# Nanobody variants against a helical face of a DUF309 protein

A binder at this site must cover exposed hydrophobic side chains while accommodating the glutamates and lysines beside them, whose charges are costly to remove from water. The site lies on a helical surface of a DUF309 domain-containing protein from Campylobacterales. All structures and binding effects described here were predicted by computation, and none was measured experimentally.

Target sequence: MATEPTGITESCEAFVLSISEGRYYDAHEDLEPLWYPRRFEDNNEVRLWKGFINAAVSFELAKRGRKEASAKAWQTYLKYFSLLENLVTPHKELYVKIAKLLEKKHGMLCASAALSRTQR

Starting nanobody (VHH) sequence: EVQLVESGGGVVQPGRSLRLSCAASGFSFSLYIMHWVRQAPGKGLEWIGNIRLGGDTNYNPSLKSLVTISRDDSTNTLYLQMNSLRAEDTAIYYCARNSGFSASSPLGYWGKGTLVTVSS

Here is the predicted structure of the unmutated complex.
Amino acid sequence: MATEPTGITESCEAFVLSISEGRYYDAHEDLEPLWYPRRFEDNNEVRLWKGFINAAVSFELAKRGRKEASAKAWQTYLKYFSLLENLVTPHKELYVKIAKLLEKKHGMLCASAALSRTQR
Amino acid sequence: EVQLVESGGGVVQPGRSLRLSCAASGFSFSLYIMHWVRQAPGKGLEWIGNIRLGGDTNYNPSLKSLVTISRDDSTNTLYLQMNSLRAEDTAIYYCARNSGFSASSPLGYWGKGTLVTVSS
């Protein structure tokens, strides 16, 4: 078993797969070990990881019918997502891909919720 | 700093198709939701639709069958494809960007528009 700590790229790729497959709790767990040890750093890249985690939390809450809590978590994601535009990092392309995926999933989940309400 | 420049307008016969372009600069285009809006002579603004950073689109229901919005993040270009054009589609067509990263934020940045005239 590899003893090397999981890197940014590896953790983000796991997150992409988990989000893509609708495994939102797993997605949270894919980034938590990357973020948690560094959570108090004054570092916008670390804050962006917290943003991605909040998006995963939002999706899990939406699936559980927790609409208000889901919306709050999504707004927290958007706050941290705003840091991406000016972030200087070798991983910027990877983070843009993640943001595009999260937006697509958010749109799908919002559409499903709207259909459920209109079927009443 | 934010610039949106529409092109591809002109005089076109009824029944034909037309593709409009919007060249974006001065911001990270790939991170923003983009919109098309039109204004027919003597009428108010009519929202055509948007495209999110994940590629998902939303359309004005009255126009949904007639238009397709797409984007190319590698060239910072937004597109509007219009089919089966009618005289009532004569309008100035604008591309616009939200002020922030939420779809609910106001449309704070607009191009100057491109005129489409549908006439025999």

Residues are numbered sequentially along each chain, not by an antibody scheme.

In the starting model, binder Ser28 and Tyr32 in CDR1 hydrogen-bonded to target Glu85. Binder Leu31 and Phe101 met target Phe81, while binder Leu53 lay against target Ala99, Lys100 and Glu103. Salt bridges joined binder Arg52 to target Glu103 and binder framework residue Asp73 to target Lys100. Each round introduced a mutation into the incumbent, the best design up to that point.

## Round 1: Gly54Trp

Binder Gly54, in CDR2, only grazed target Lys100, Glu103 and Lys104. The Gly54Trp mutant looked like a step backward in predicted binding, and the starting design was retained. No reliable binding geometry emerged, possibly because the indole was too bulky to sit so close to the helix.

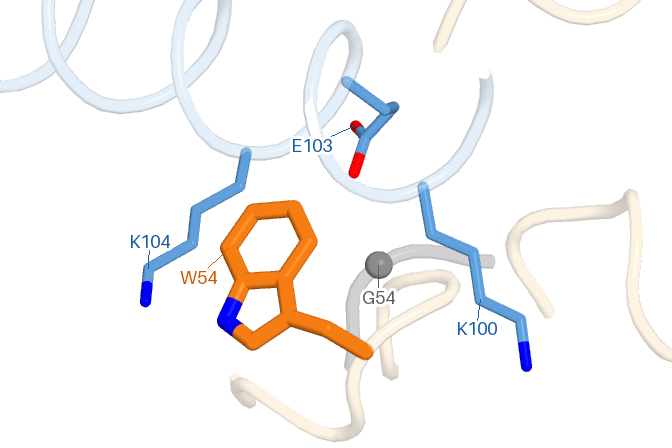
Gly54Trp is shown with the old residue in gray, the new side chain in orange, and target Lys100, Glu103 and Lys104 in blue. Throughout, dashed lines are the polar contacts of just the one model drawn; the text goes by what most predictions agree on, which may be fewer bonds.

## Round 2: Ile33Trp

Binder Ile33, in CDR1, made marginal contact with target Glu103. The Ile33Trp variant was predicted to bind less avidly than the incumbent and was dropped. It could not be placed on the target with confidence. The larger ring may have been hard to accommodate among the surrounding side chains.

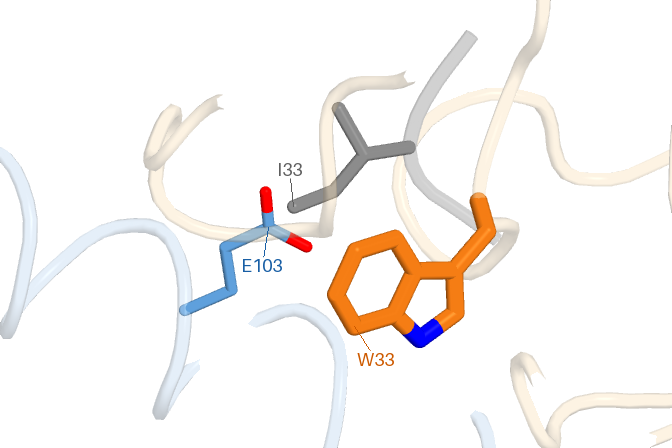
Ile33Trp is shown beside target Glu103.

## Round 3: Arg52Asn

Binder Arg52, in CDR2, rested against target Glu103 and formed a salt bridge with it. With Arg52Asn, the binder was predicted to hold the target more firmly, and this variant became the incumbent.

Asn52 kept the contact with target Glu103 but lost the salt bridge, and the binder shifted on the target. Exposed ion pairs often contribute little once desolvation is paid for, and the shorter side chain may have let the loops settle more favorably.

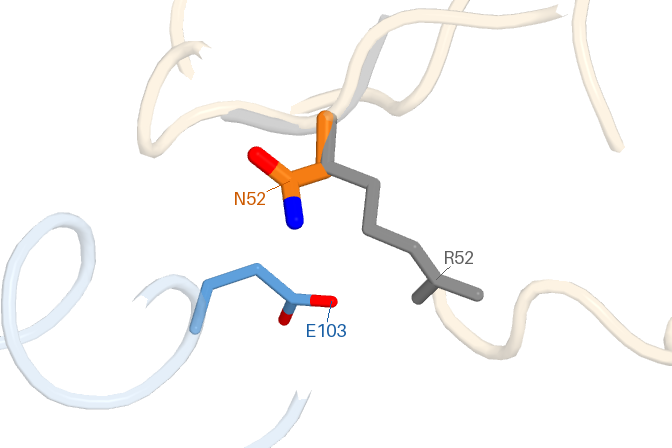
Arg52Asn is shown beside target Glu103.

## Round 4: Leu53Ala

In the new incumbent, CDR2 residue Leu53 nestled among target Phe81, Ala99, Lys100 and Glu103. The Leu53Ala mutant looked like a large step backward in modelled binding and was discarded. Its position on the target was uncertain. Trimming leucine to a methyl group probably removed central hydrophobic packing.

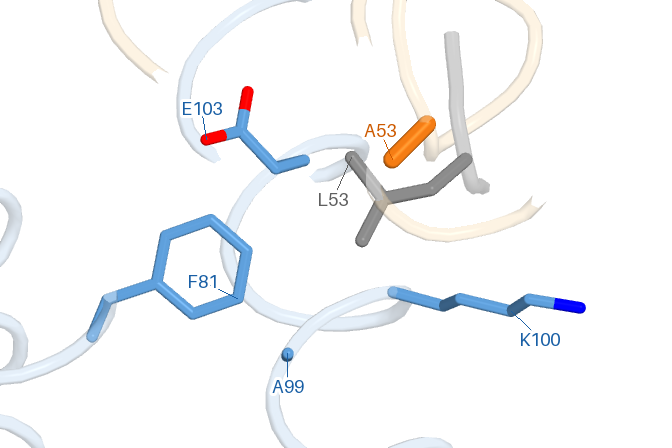
Leu53Ala is shown with target Phe81, Ala99, Lys100 and Glu103.

## Round 5: Phe101Tyr

Binder Phe101, in CDR3, lay against target Phe81 and Ser82. The Phe101Tyr variant was expected to bind about as well as the incumbent, so phenylalanine stayed. Tyrosine preserved both contacts and added a hydrogen bond to target Glu85, which may only have replaced bonds that both groups otherwise made with water.

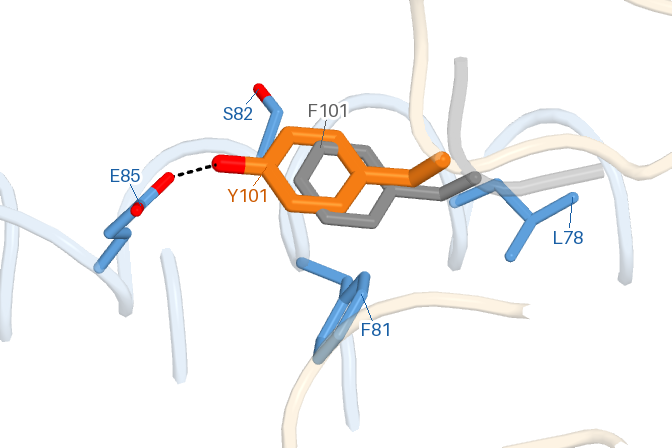
Phe101Tyr is shown with target Leu78, Phe81, Ser82 and Glu85.

## Round 6: Ser28Gly

Binder Ser28, in CDR1, touched target Glu85 and hydrogen-bonded to it through both backbone and side chain. With Ser28Gly, the binder was computed to hold the target far less firmly, and serine was kept. No dependable complex was obtained. Glycine removed the side chain and may also have loosened the loop that presented the backbone bond.

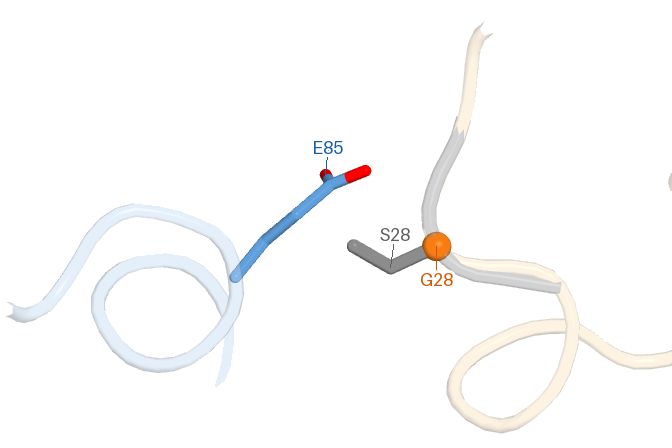
Ser28Gly is overlaid on the incumbent's pose near target Glu85.

## Round 7: Phe27Glu

Binder Phe27, in CDR1, only brushed target Glu85. The Phe27Glu mutant looked like a major setback in predicted binding and was not carried forward. Its binding mode was unresolved, and the faint original contact did not explain the loss. Phenylalanine here often supports CDR1 from within, and a new carboxylate could also have repelled target Glu85.

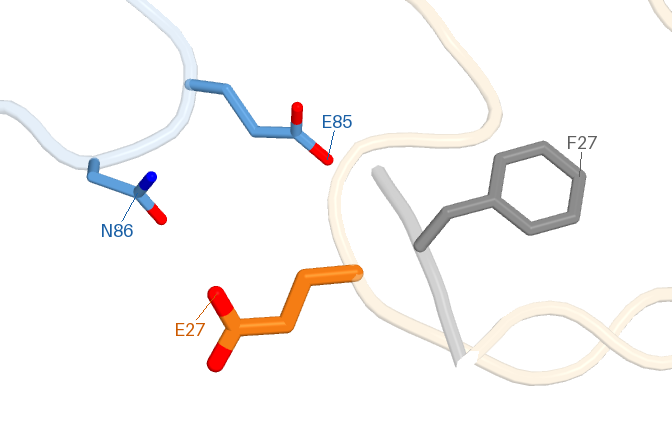
Phe27Glu is overlaid on the incumbent's pose near target Glu85 and Asn86.

## Round 8: Leu31Phe

Binder Leu31, in CDR1, fitted against target Phe81, Leu84, Glu85 and Val96. The Leu31Phe variant was predicted to bind far less avidly than the incumbent and was set aside. It had no well-defined placement. Since both residues are hydrophobic, the likely problem was shape, with a rigid ring unable to fit where branched leucine had.

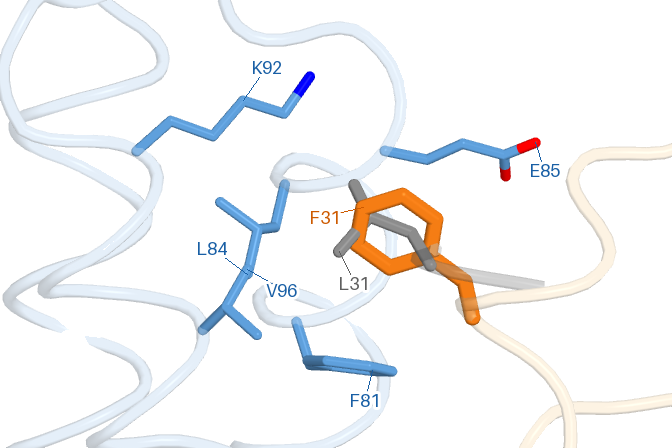
Leu31Phe is shown with target Phe81, Leu84, Glu85, Lys92 and Val96.

## Round 9: Phe27Lys

Binder Phe27 remained at the fringe of the interface, just reaching target Glu85. With Phe27Lys, the binder was predicted to hold the target less firmly, and the incumbent stood. The modelled complex was unreliable. The penalty was smaller than for glutamate, but losses with both charges suggested that the loop needed a hydrophobic residue here.

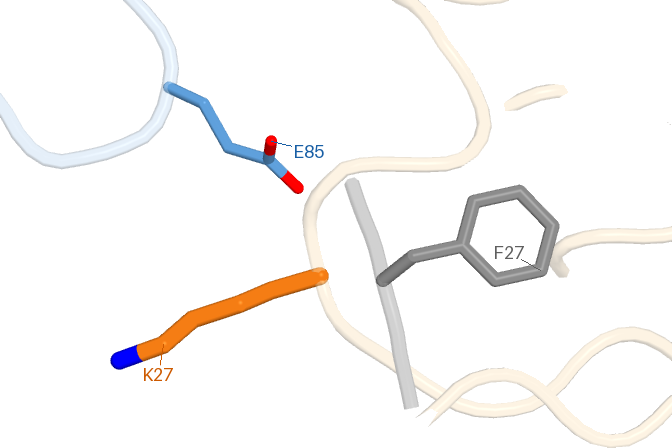
Phe27Lys is overlaid on the incumbent's pose near target Glu85.

## Round 10: Ser28Asn

Binder Ser28 engaged target Glu85 through its hydroxyl and its backbone. The Ser28Asn mutant looked like a step backward in computed binding and was dropped. Its contacts could not be assigned with confidence. Asparagine cost less than glycine had, yet the two results suggested that a compact side chain best suited this close approach to the target.

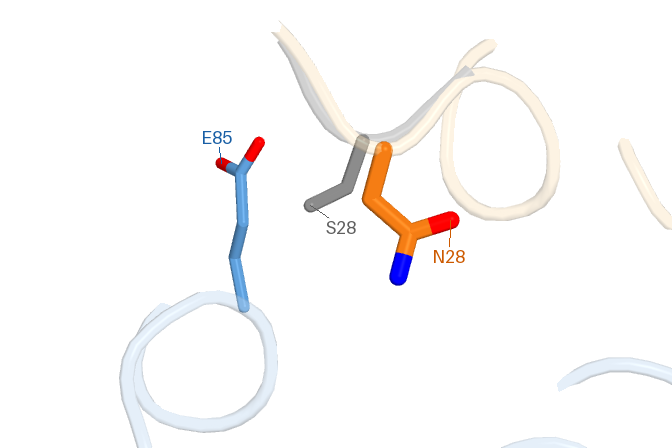
Ser28Asn is shown beside target Glu85.

## Round 11: Leu53Phe

Binder Leu53 bridged target Phe81 and the helix bearing Ala99, Lys100 and Glu103. The Leu53Phe variant was expected to bind far less avidly than the incumbent, so leucine remained. No convincing arrangement was found. Taken with the alanine result, this pointed to a space that needed filling but could not accept an aromatic ring.

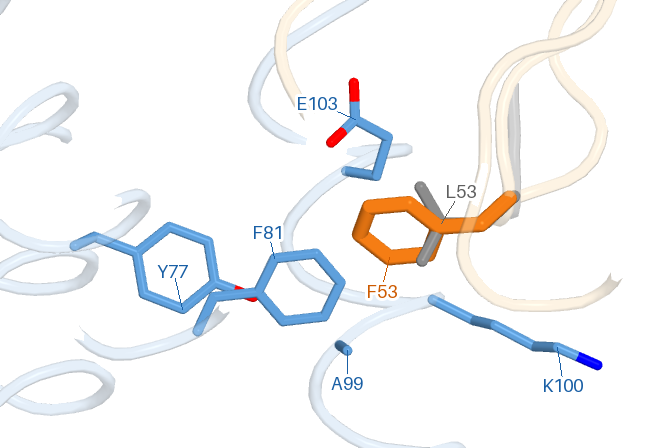
Leu53Phe is overlaid on the incumbent's pose with target Tyr77, Phe81, Ala99, Lys100 and Glu103.

## Round 12: Leu53Trp

Binder Leu53 still contacted target Phe81, Ala99, Lys100 and Glu103. With Leu53Trp, the binder was modelled as holding the target far less firmly, and the mutation was discarded. The binding orientation was uncertain. As with phenylalanine, excess bulk probably kept the neighboring loops from seating.

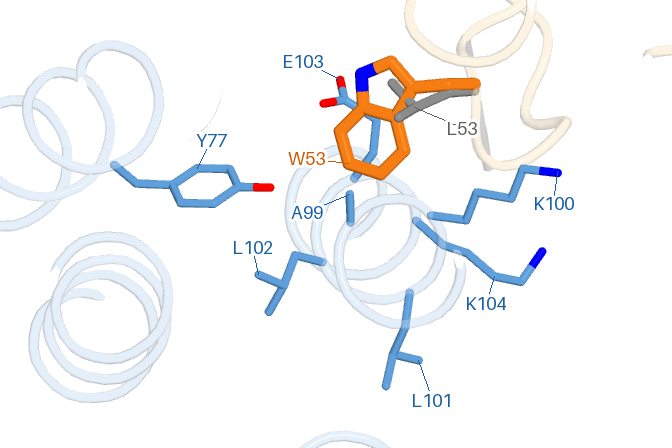
Leu53Trp is overlaid on the incumbent's pose with target Tyr77 and the stretch from Ala99 to Lys104.

## Round 13: Ile33Trp

Binder Ile33 lightly touched target Glu103, now in a design carrying Asn52. The Ile33Trp mutant looked like an improvement in predicted binding and became the incumbent.

Trp33 likewise only skimmed target Glu103. Binder Ser28 lost its side-chain hydrogen bond to target Glu85, and binder Asn52 lost its packing against target Glu103, so the contacts did not explain the gain. The same mutation had been unfavorable in round 2, when the only difference was Arg52. Replacing that long side chain may have made room for the indole.

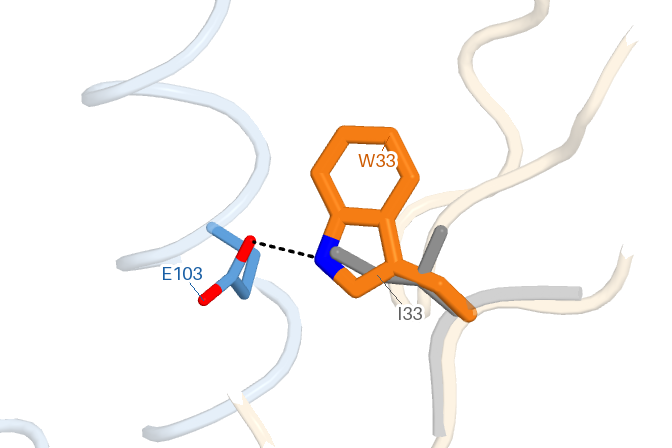
Ile33Trp is shown next to target Glu103.

## Round 14: Ser30Phe

Binder Ser30, in CDR1, made glancing contact with target Val96 and Lys100. The Ser30Phe variant was predicted to bind far less avidly than the incumbent and was not kept. It yielded no trustworthy complex. Although the nearby valine offered a hydrophobic partner, the gap was probably too narrow for a phenyl ring.

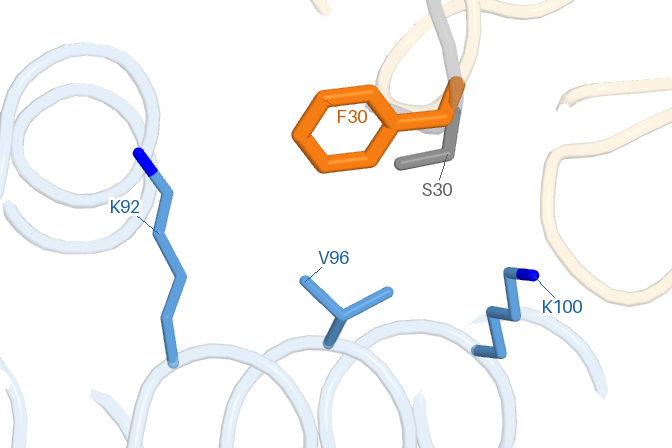
Ser30Phe is shown with target Lys92, Val96 and Lys100.

## Round 15: Leu53Ala

In the Trp33 incumbent, binder Leu53 pressed against target Phe81 and Glu103. With Leu53Ala, the binder was again computed to hold the target far less firmly, and leucine was retained. The variant could not be positioned reliably. The added tryptophan apparently did not compensate for the lost leucine packing.

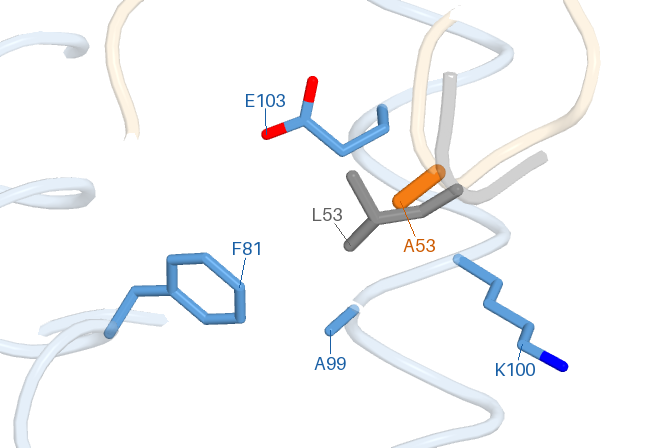
Leu53Ala is shown among target Phe81, Ala99, Lys100 and Glu103.

## Round 16: Asn52Tyr

Binder Asn52 now had only slight contact with target Glu103. The Asn52Tyr mutant looked like a large step backward in predicted binding, leaving the incumbent unchanged. Tyr52 lay against target Lys100 and Glu103, but the binder adopted a different orientation. As arginine may have done, the large side chain probably prevented a better overall fit despite making contacts of its own.

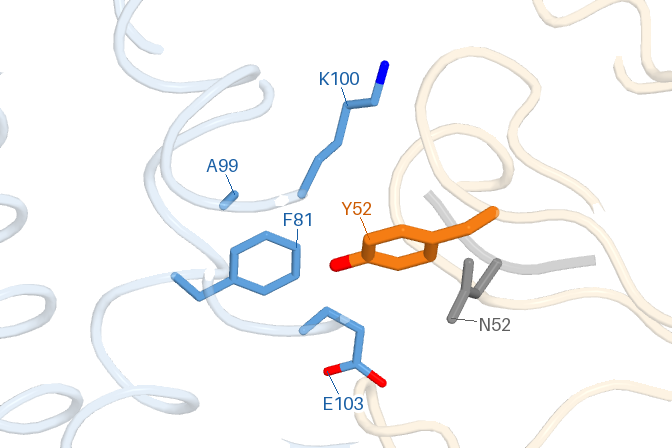
Asn52Tyr is shown with target Phe81, Ala99, Lys100 and Glu103.

## Round 17: Phe101Leu

Binder Phe101 supplied the CDR3 contact with target Phe81 and Ser82. The Phe101Leu variant was expected to bind far less avidly than the incumbent and was dropped. Its interface was poorly defined. Because tyrosine had been tolerated, this position appeared to need a broad aromatic surface, which leucine lacks.

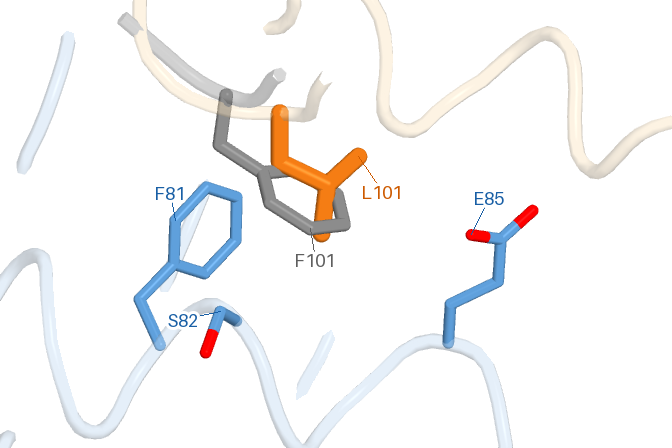
Phe101Leu is shown with target Phe81, Ser82 and Glu85.

## Round 18: Gly54Ala

Binder Gly54 sat just within reach of target Lys100 and Lys104. With Gly54Ala, the binder was predicted to hold the target far more firmly, and the variant became the incumbent.

Ala54 packed against target Lys104. Elsewhere, binder Trp33 and Asn52 closed onto target Glu103, and binder Leu53 regained target Ala99. A methyl group probably filled a gap too small for the tryptophan of round 1, and it may also have stiffened CDR2 in a favorable conformation.

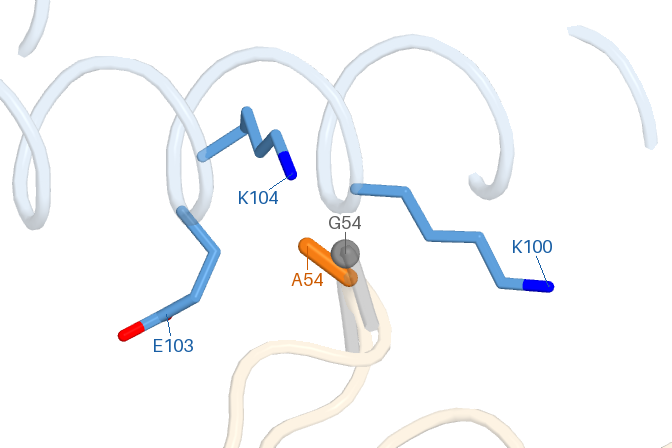
Gly54Ala is shown with target Lys100, Glu103 and Lys104.

## The best design

The best design was Ile33Trp/Arg52Asn/Gly54Ala, which was predicted to bind far better than the start.

Final sequence: EVQLVESGGGVVQPGRSLRLSCAASGFSFSLYWMHWVRQAPGKGLEWIGNINLAGDTNYNPSLKSLVTISRDDSTNTLYLQMNSLRAEDTAIYYCARNSGFSASSPLGYWGKGTLVTVSS

Its interface was modelled with confidence. Binder Trp33 hydrogen-bonded to target Glu103, while binder Asp56 and Asp73 formed salt bridges with target Lys104 and Lys100, respectively. Target Glu85 kept hydrogen bonds with binder Tyr32 and the backbone of binder Ser28.

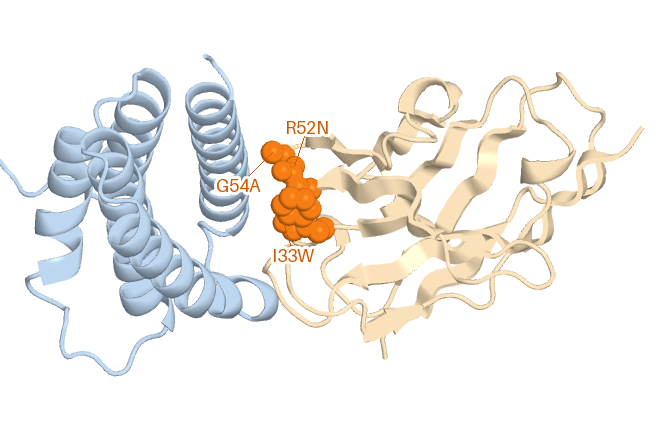
The final complex is shown with the target in pale blue, the binder in pale orange, and side chains that differ from the start as orange spheres.

## What this target wants from a binder

The predictions favored a closely fitted hydrophobic center, with binder Leu31, Leu53 and Phe101 gathered around target Phe81. Leucine was preferred to phenylalanine at binder position 31, and to both smaller and larger residues at 53. Position 101 favored an aromatic ring, either phenylalanine or tyrosine.

Around that center, the favored binder met target Glu85 with Ser28 and Tyr32, and it kept Phe27, probably as loop support. Binder Asp56 and Asp73 paired with the target's lysines, although these two and Tyr32 were never varied. Near target Glu103 and Lys104, the predictions favored compact binder residues, asparagine at 52 and alanine at 54. Tryptophan at 33 helped only once Asn52 was present.

The changes to avoid, according to the models, were bulky rings at binder positions 30, 31, 52, 53 and 54, either charge at 27, glycine or asparagine at 28, and smaller side chains at 53 or 101. Overall, steric fit appeared to matter more to predicted binding than an additional salt bridge or hydrogen bond.